Target, an exosome protein from Hadesarchaea archaeon: MRPPLREVTVRVLVHATEDENKIMGALKNFLPSKIRVERVELEGHYGNPLVLLKARVRGKEVEEVLSFLLDRIENLASLFPKFERHLDKEGNLYLRLDKQEACGGRWVLKEGDEVIHLTLKGGGLKKRELLEFLRTKGGKWKGSGEDT

Starting antibody Fv: VH: DVQLQESGPSLVKPSQTLSLTCSVTGDSVSFYIWSWIRKFPGNRLEYMGYVANDEKTYYNPSLKSRISITRDTSKNQYYLDLNSVTTEDTATYYCANYNLDYWGQGTLVTVSA VL: DIVLTQSPATLSVTPGNSVSLSCRASQSVRSSLHWYQQKSHESPRLLIKYGSLRASGIPSRFRGRGRGTRFRLSINSVETEDFGMYFCQQGRSFPFTFGGGTKLEIK

Co-folded model of the target and the binder:
């Protein structure tokens, strides 16, 4: 069976004033236990310290991450209007999760810079097929009690 | 990888507070959402509650006035306090992460006069 | 609270044969239904996540299916180490709840 996605990449910037362990924890509750989180030390524009946390999920673990996201994202339906805006030319889907909500175990899409960046790389589905996949498997999208 | 071990008393008297510790090794307690689950005689499991990464807590409504879950990152531990116990609180208590893929070995707590 | 009803309560099987266990939810849990095995004197062991995804290290003879309110766990060619209790658990709506269990025993 061909997966709807072949890869998920995760990136989040940690500012010097933030608790890196809380943000690492949010990633570890989201990612399968086999997936290593890479830590990269950076400097900002003015020399301020930053940390980039990143991970890549490929293979069998993609379906697990996707199942988690579809189950736990509270406002997944917010993507469906103007869905094409969240895709690049290659059909990769970009999601932004509220960084602070994730530290509390809540998974909320939001705009802006204080987010966990997800890139969901396509496995061959067309835009319309990907949207339908999300609508039929995504959290709060409308459906009966039998198959939502 | 991550390992969990419950510790605390095996016998508690009615009306007292049941206090258990979960010791975490292999990773930081700050990296996970942590749960307590108990199994009653007769194989009934109950999800008691959890403490999130930001230390907010969520308790089963059946226990909300009696339960407290806390953590101590310096000791790499998290805790259960269950107040005003009765014999109906006799159970095997498990610590576990939120996703329930890491479990402690369980500790039997008997509530008896 | 979402009530999970497991059936049958006890299932007797000769090793080598296949079985199917049922879990029904009182309202939709979408795909947030997980299966655990518990043998005597052991902690629960996660078998199946999200209705159908085998946890790490779980043999392929364990297969989960279902969504919404109706779920099944199948064990093809039961082995002697498979005997014990099996629980379903929903992670959709807090408080999370468990089914009453199915005991798998030797016939």
């Amino acid at each position: 069976m061909r997966p709807p996605l072949r890869e998920v990449t995760v990136r989040v910037l940690v500012h010097a004033t933030e608790d890196e362990n809380k943000i690492m924890g949010a990633l570890k509750n989201f990612l399968p236990s086999k997936i290593r989180v890479e830590r990269v030390e950076l400097e900002g524009h003015y020399g301020n310290p930053l940390v980039l946390l990143k991970a890549r999920v490929r293979g069998k673990e993609v379906e697990e991450v996707l199942s988690f996201l579809l189950d736990r994202i509270e406002n997944l339906a917010s993507l469906f209007p103007k869905f094409e805006r969240h895709l690049d030319k290659e059909g990769n889907l970009y999601l932004r999760l509220d960084k602070q909500e994730a530290c509390g175990g809540r998974w909320v899409l939001k705009e802006g810079d204080e987010v966990i960046h997800l890139t969901l790389k396509g496995g061959g589905l067309k835009k319309r097929e990907l949207l339908e996949f999300l609508r039929t498997k995504g959290g709060k999208w409308k459906g009966s009690g039998e198959d939502t | 990888d991550v390992q969990l071990q419950e510790s605390g008393p095996s016998l508690v008297k009615p009306s007292q507070t049941l206090s258990l510790t979960c010791s975490v090794t292999g990773d930081s307690v700050s990296f996970y959402i942590w749960s307590w689950i108990r199994k009653f005689p007769g194989n009934r499991l109950e999800y008691m509650g959890y403490v999130a990464n930001d230390e907010k807590t969520y308790y089963n409504p059946s226990l909300k006035s009696r339960i407290s879950i806390t953590r101590d990152t310096s000791k790499n531990q998290y805790y259960l306090d269950l107040n005003s116990v009765t014999t109906e609180d006799t159970a095997t208590y498990y610590c576990a992460n939120y996703n329930l893929d890491y479990w402690g070995q369980g500790t039997l707590v008997t509530v008896s006069a | 609270d979402i009530v999970l009803t497991q059936s049958p309560a006890t299932l007797s099987v000769t090793p080598g044969n296949s079985v199917s266990l049922s879990c029904r939810a009182s309202q939709s849990v979408r795909s947030s239904l997980h299966w655990y095995q518990q043998k005597s004197h052991e902690s629960p062991r996660l078998l199946i996540k999200y209705g159908s995804l085998r946890a790490s290290g779980i043999p392929s003879r364990f297969r989960g299916r279902g969504r919404g309110t109706r779920f099944r766990l199948s064990i093809n060619s039961v082995e002697t180490e498979d005997f014990g209790m099996y629980f379903c658990q929903q992670g959709r709506s807090f408080p999370f709840t468990f089914g009453g269990g199915t005991k798998l025993e030797i016939k």

The site is mostly helical. VH meets the target's N21 to N29 stretch and its C103 and G104, while VL faces the E63 to R72 stretch and nearby K137. Antibody residues are tagged VH or VL and numbered sequentially along each chain; untagged residues belong to the target. All structures and outcomes here are computed predictions, untested by experiment.

## Variant 1: VH N53L + VL S32D

VH N53, in CDR-H2, rests against G25 and C103 and hydrogen-bonds to N29. VL S32, in CDR-L1, hydrogen-bonds to D71. This variant is predicted to bind more strongly than the starting design, and it becomes the running best.

The leucine covers G25, A26 and C103 and forms a backbone hydrogen bond with C103. The aspartate makes a salt bridge with R72, despite lying near the like-charged D71. Both a nonpolar fit against small residues and the new charge pair may help.

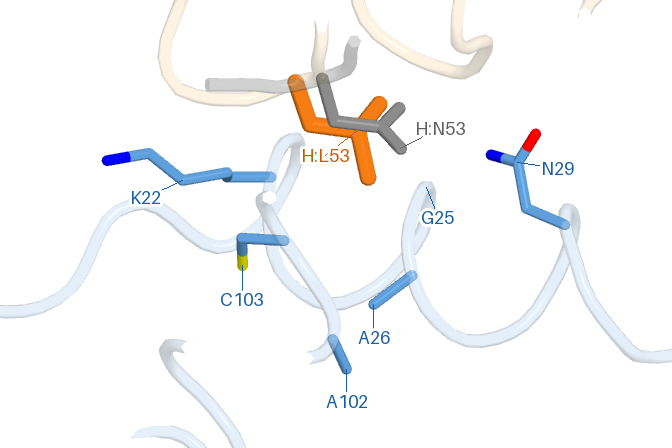
VH N53L near target G25, A26, N29 and C103, with the old side chain gray, the new one orange and target residues blue. Dashes in these pictures mark polar contacts in a single prediction; some don't hold up in repeat predictions, and the text doesn't count them.

## Variant 2: VH D27E + VH A52V

VH D27, in CDR-H1, pairs with K28 in the starting structure, and VH A52, in CDR-H2, lies against G104. With these replacements in place, predicted binding falls sharply.

No reliable complex emerges. Valine may be too bulky so near the target backbone, though the longer acid could also be responsible.

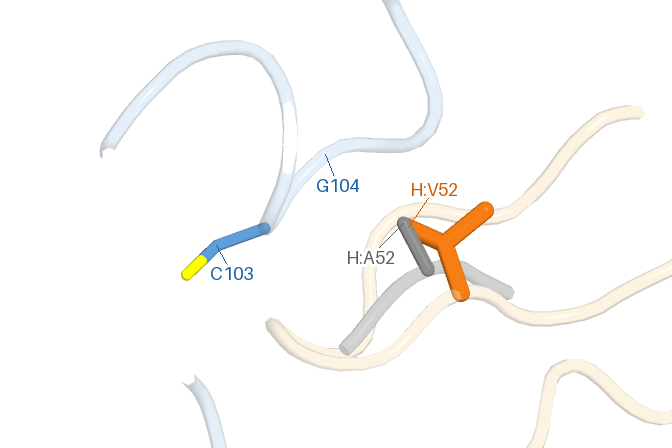
VH A52V beside target C103 and G104.

## Variant 3: VH D54L + VH Y102N

VH D54, in CDR-H2, grazes K22, Q100, C103 and G104, while VH Y102, in CDR-H3, brushes S33. In the model, the pair appears to compromise binding severely.

The antibody has no convincing placement, and the faint contacts of the old residues do not explain why.

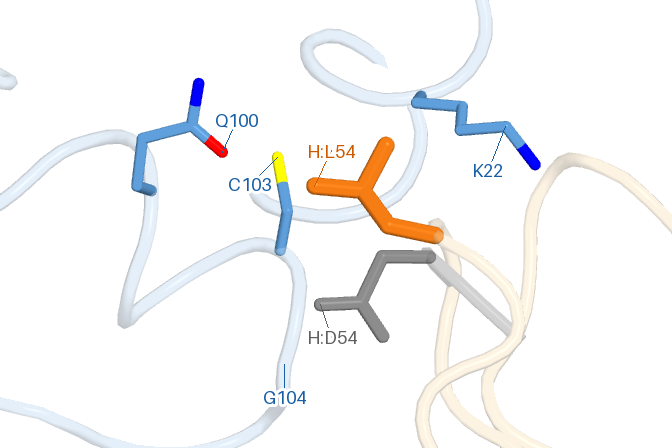
VH D54L near target K22, Q100, C103 and G104.

## Variant 4: VH A52G + VL D32N

VH A52 sits against G104, and VL D32 holds the salt bridge with R72. The prediction flags a possible affinity loss.

Glycine only skims C103, and asparagine keeps little contact with D71 and R72. Losing the methyl group, the negative charge or both probably loosens the fit.

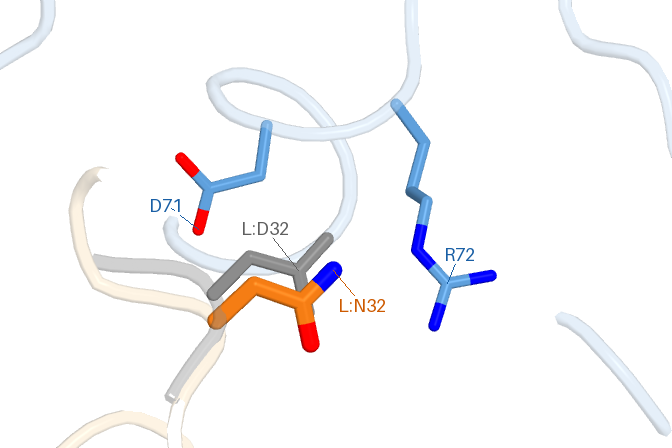
VL D32N beside target D71 and R72.

## Variant 5: VL R30N + VL Y50F

VL R30, in CDR-L1, presses against the like-charged K137. VL Y50, in CDR-L2, lies over E64, S67 and F68. The variant is expected to bind more strongly than the running best, and both replacements are carried forward.

Asparagine lightly touches D71 and K137. Without the hydroxyl, the ring trades E64 for D71 and R72 while keeping S67 and F68. Relieved repulsion and a better-seated ring are both plausible reasons.

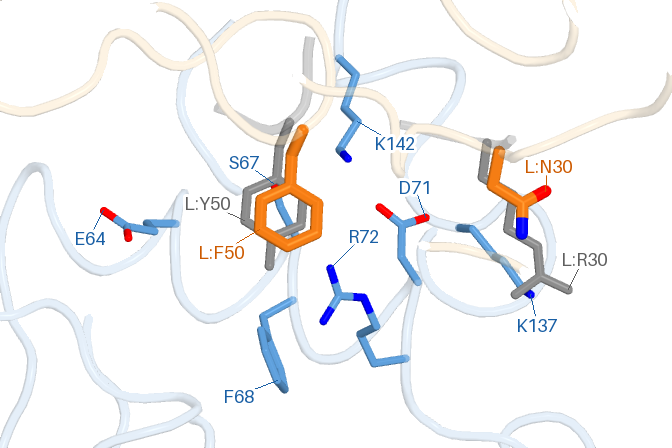
VL Y50F + VL R30N near target S67, F68, D71, R72 and K137.

## Variant 6: VH A52I + VL D32Y

VH A52 contacts G104, while VL D32 lies against D71 and pairs with R72. With this pair in place, expected binding drops steeply.

The model finds no dependable binding mode. Both side chains grow and the acid is lost, so crowding or a missing salt bridge could be at work.

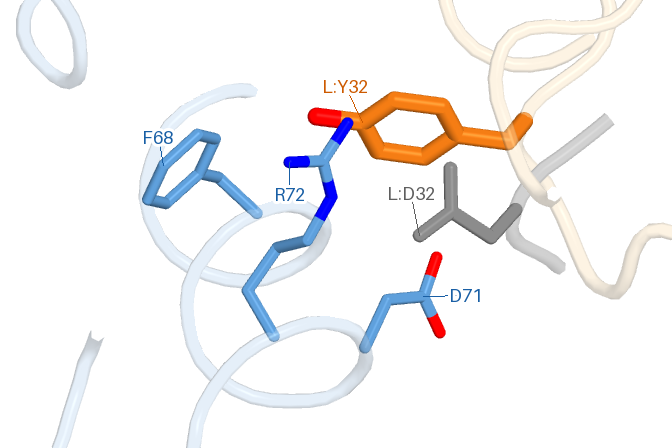
VL D32Y near target F68, D71 and R72.

## Variant 7: VH F31L + VH Y98V

VH F31, in CDR-H1, covers N21, M24 and K28. VH Y98, in CDR-H3, now only brushes N29, R72 and G105. As modelled, the pair appears to boost binding, giving a new running best.

Leucine keeps the phenylalanine's partners, and valine just reaches N29. VH N99 gains hydrogen bonds to N29 and R72, and VH D54 gains a backbone bond with C103. Smaller side chains may let these loops settle closer, but neither replacement can be credited alone.

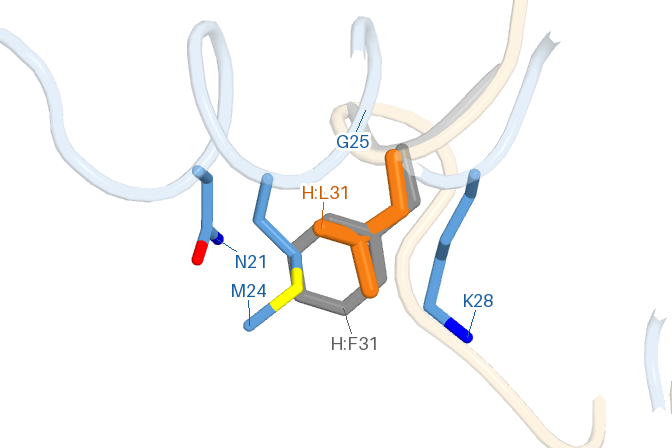
VH F31L against target N21, M24 and K28.

## Variant 8: VH A52Y + VL R92I

VH A52 meets G104, and VL R92, in CDR-L3, sits near the like-charged K137. Here the prediction flags a possible large affinity loss.

No credible complex forms. Removing a repulsion ought to help, so suspicion falls on the bulky tyrosine, although the isoleucine is not cleared.

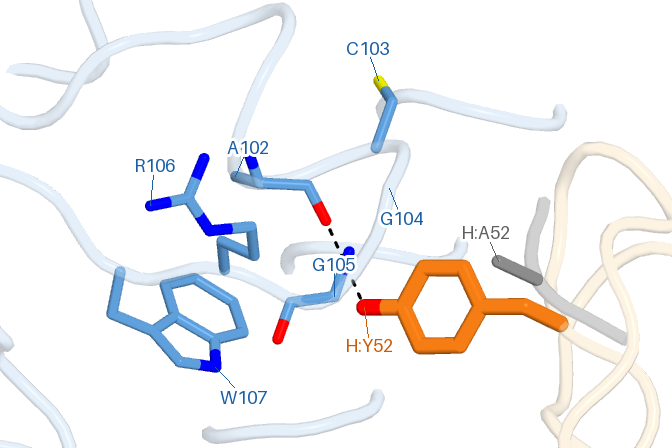
VH A52Y near the target stretch from A102 to W107.

## Variant 9: VH L31S + VL N30R

VH L31 covers N21, M24 and K28. VL N30 now hydrogen-bonds to D71 and rests against K137. This variant is predicted to bind much more weakly than the running best.

Serine makes only glancing contact with N21, G25 and K28, and VH S30 loses its hydrogen bond to N21. The restored arginine again faces K137. Lost nonpolar cover and renewed repulsion likely both contribute.

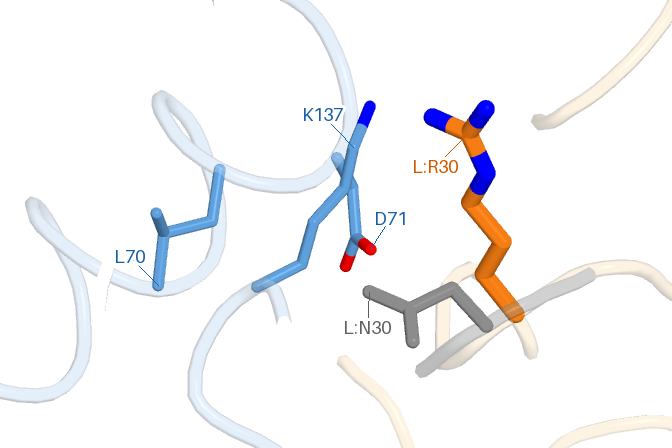
VL N30R near target L70, D71 and K137.

## Variant 10: VL F50L + VL L53Q

In CDR-L2, VL F50 spans S67, F68, D71 and R72, with a backbone hydrogen bond to K142, and VL L53 leans on E63 and E64. With these replacements, computed binding falls a long way.

The placement becomes uncertain. A smaller leucine and a polar glutamine may cover this helix poorly.

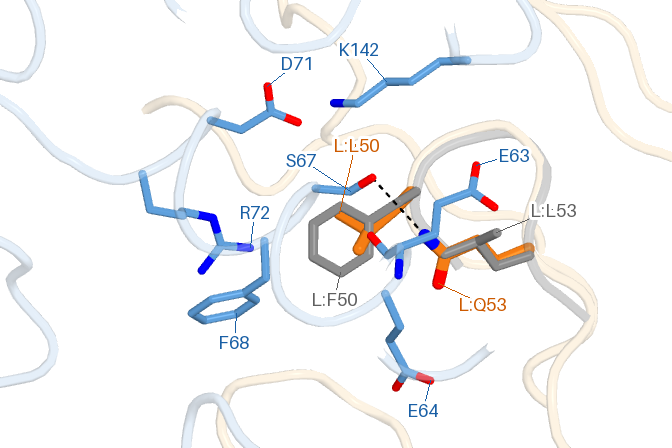
VL F50L + VL L53Q along target E63, E64, S67, F68, D71 and R72.

## Variant 11: VH L31N + VL F50E

VH L31 rests on N21, M24 and K28, and VL F50 on S67, F68, D71 and R72. In the model, these replacements appear to compromise binding heavily.

No trustworthy structure results. Both nonpolar contacts turn polar, and the glutamate would probably lie near the acidic E64 and D71.

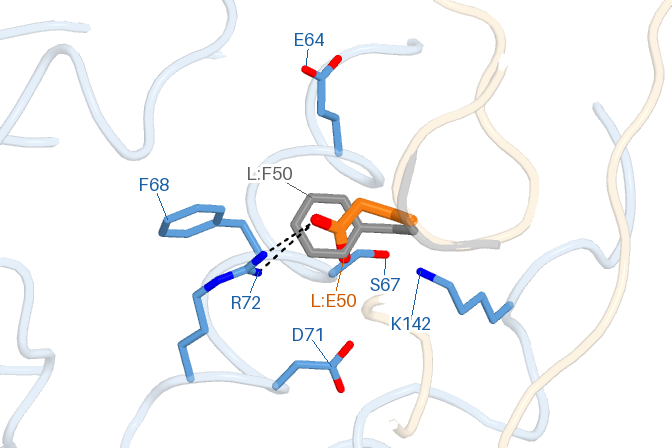
VL F50E near target E64, S67, F68, D71 and R72.

## Variant 12: VH Y58L + VL D32F

VH Y58, in CDR-H2, grazes G104. VL D32 has its salt bridge with R72 and a backbone hydrogen bond to D71. The prediction flags a possible affinity loss.

Leucine makes no lasting contact. Phenylalanine keeps the backbone bond and lies against F68, D71 and R72, but VL F50 loses D71 and R72, and VH N99 loses its bond to R72. A ring can fit here, then, but seems to displace its neighbors while giving up the charge pair.

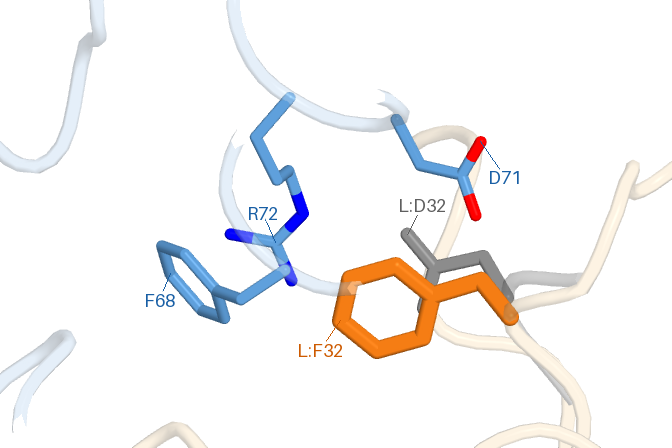
VL D32F against target F68, D71 and R72.

## Variant 13: VH A52M + VL D32R

VH A52 adjoins G104, and VL D32 sits by D71, paired with R72. The variant is expected to show far weaker binding than the running best.

The model cannot place it reliably. Arginine would set a positive charge beside R72, and methionine may crowd G104.

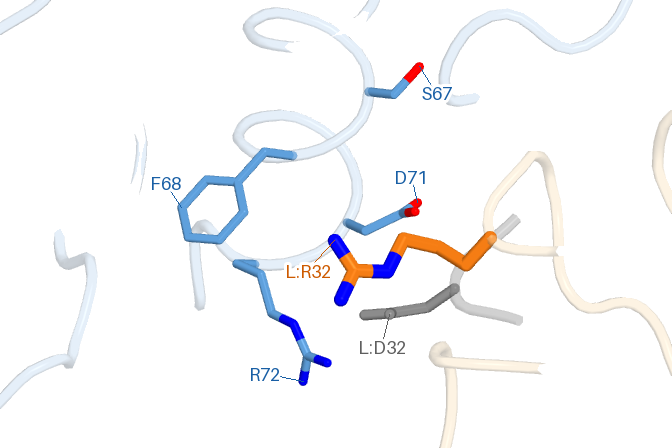
VL D32R near target S67, F68, D71 and R72.

## Variant 14: VH D27E + VL G91E

VH D27 now only skims K28, and VL G91, in CDR-L3, just reaches R72. With both glutamates in place, predicted binding drops sharply.

No dependable complex appears, even though each acid has a basic partner nearby. The glycine site may lack room, but VH D27E also features in an earlier large predicted loss.

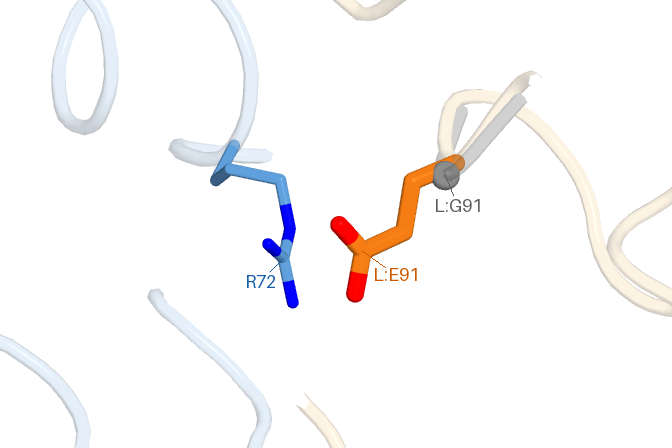
VL G91E beside target R72.

## Variant 15: VL N30D + VL D32H

VL N30 hydrogen-bonds to D71 and touches K137, while VL D32 pairs with R72. As computed, the pair appears to undermine binding severely.

The binding mode is unresolved. Moving the acid along CDR-L1 probably sacrifices the R72 salt bridge and turns a hydrogen bond with D71 into repulsion.

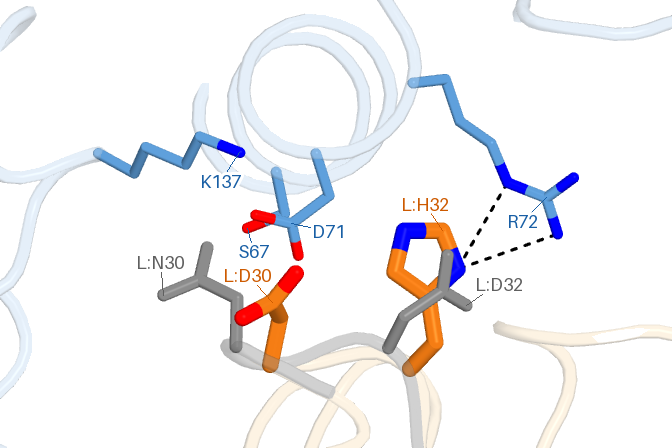
VL D32H + VL N30D near target D71, R72 and K137.

## Variant 16: VH S28I + VH S30K

In CDR-H1, VH S28 brushes N21 and VH S30 hydrogen-bonds to it. The prediction flags a possible affinity loss.

Isoleucine merely grazes K28, and lysine grazes N21 without the hydrogen bond. VH L31 and VH I33 gain contact with N29, but VH N99 loses a hydrogen bond there. The lost polar bonds may outweigh the gains.

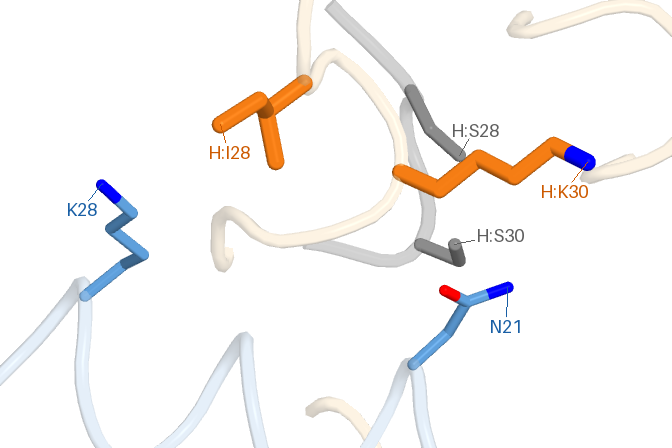
VH S30K + VH S28I near target N21 and K28.

## What the predictions favor

The overall best is variant 7, predicted to bind far better than the start, with a confidently modelled interface. It carries VH F31L + N53L + Y98V and VL R30N + S32D + Y50F.

Its sequence: VH: DVQLQESGPSLVKPSQTLSLTCSVTGDSVSLYIWSWIRKFPGNRLEYMGYVALDEKTYYNPSLKSRISITRDTSKNQYYLDLNSVTTEDTATYYCANVNLDYWGQGTLVTVSA VL: DIVLTQSPATLSVTPGNSVSLSCRASQSVNSDLHWYQQKSHESPRLLIKFGSLRASGIPSRFRGRGRGTRFRLSINSVETEDFGMYFCQQGRSFPFTFGGGTKLEIK

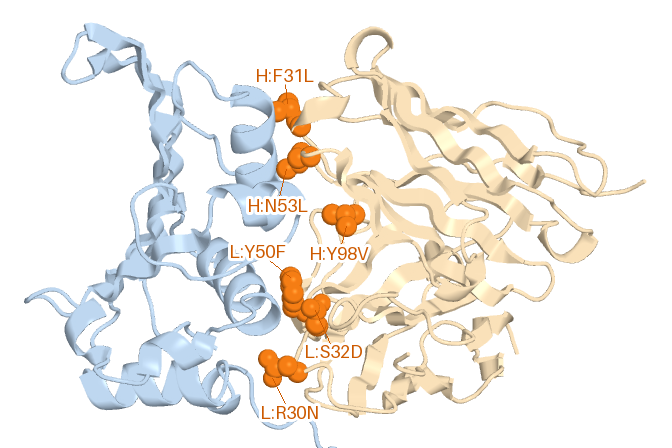
The final complex, with the target pale blue, the antibody pale orange and the side chains that differ from the start as orange spheres.

Every replacement is tested in a pair, so preferences at single positions are inferences. On VH, the predictions favor leucine at 31 over N21, M24 and K28, leucine at 53 over G25, A26 and C103, and alanine at 52 against G104. They also favor a compact valine at VH 98 and small polar groups at VH S30 and VH N99, bonding to N21 and to N29 and R72, respectively.

On VL, they favor aspartate at 32 for R72, neutral asparagine at 30 between D71 and K137, and phenylalanine at 50 across S67 to R72. VL L53 and the framework salt bridge from VL K49 to E64 complete that side.

They argue against enlarging or removing the side chain at VH 52, giving up the acid at VL 32, placing a charge at VL 30, and making VH 31 or VL 50 small or polar.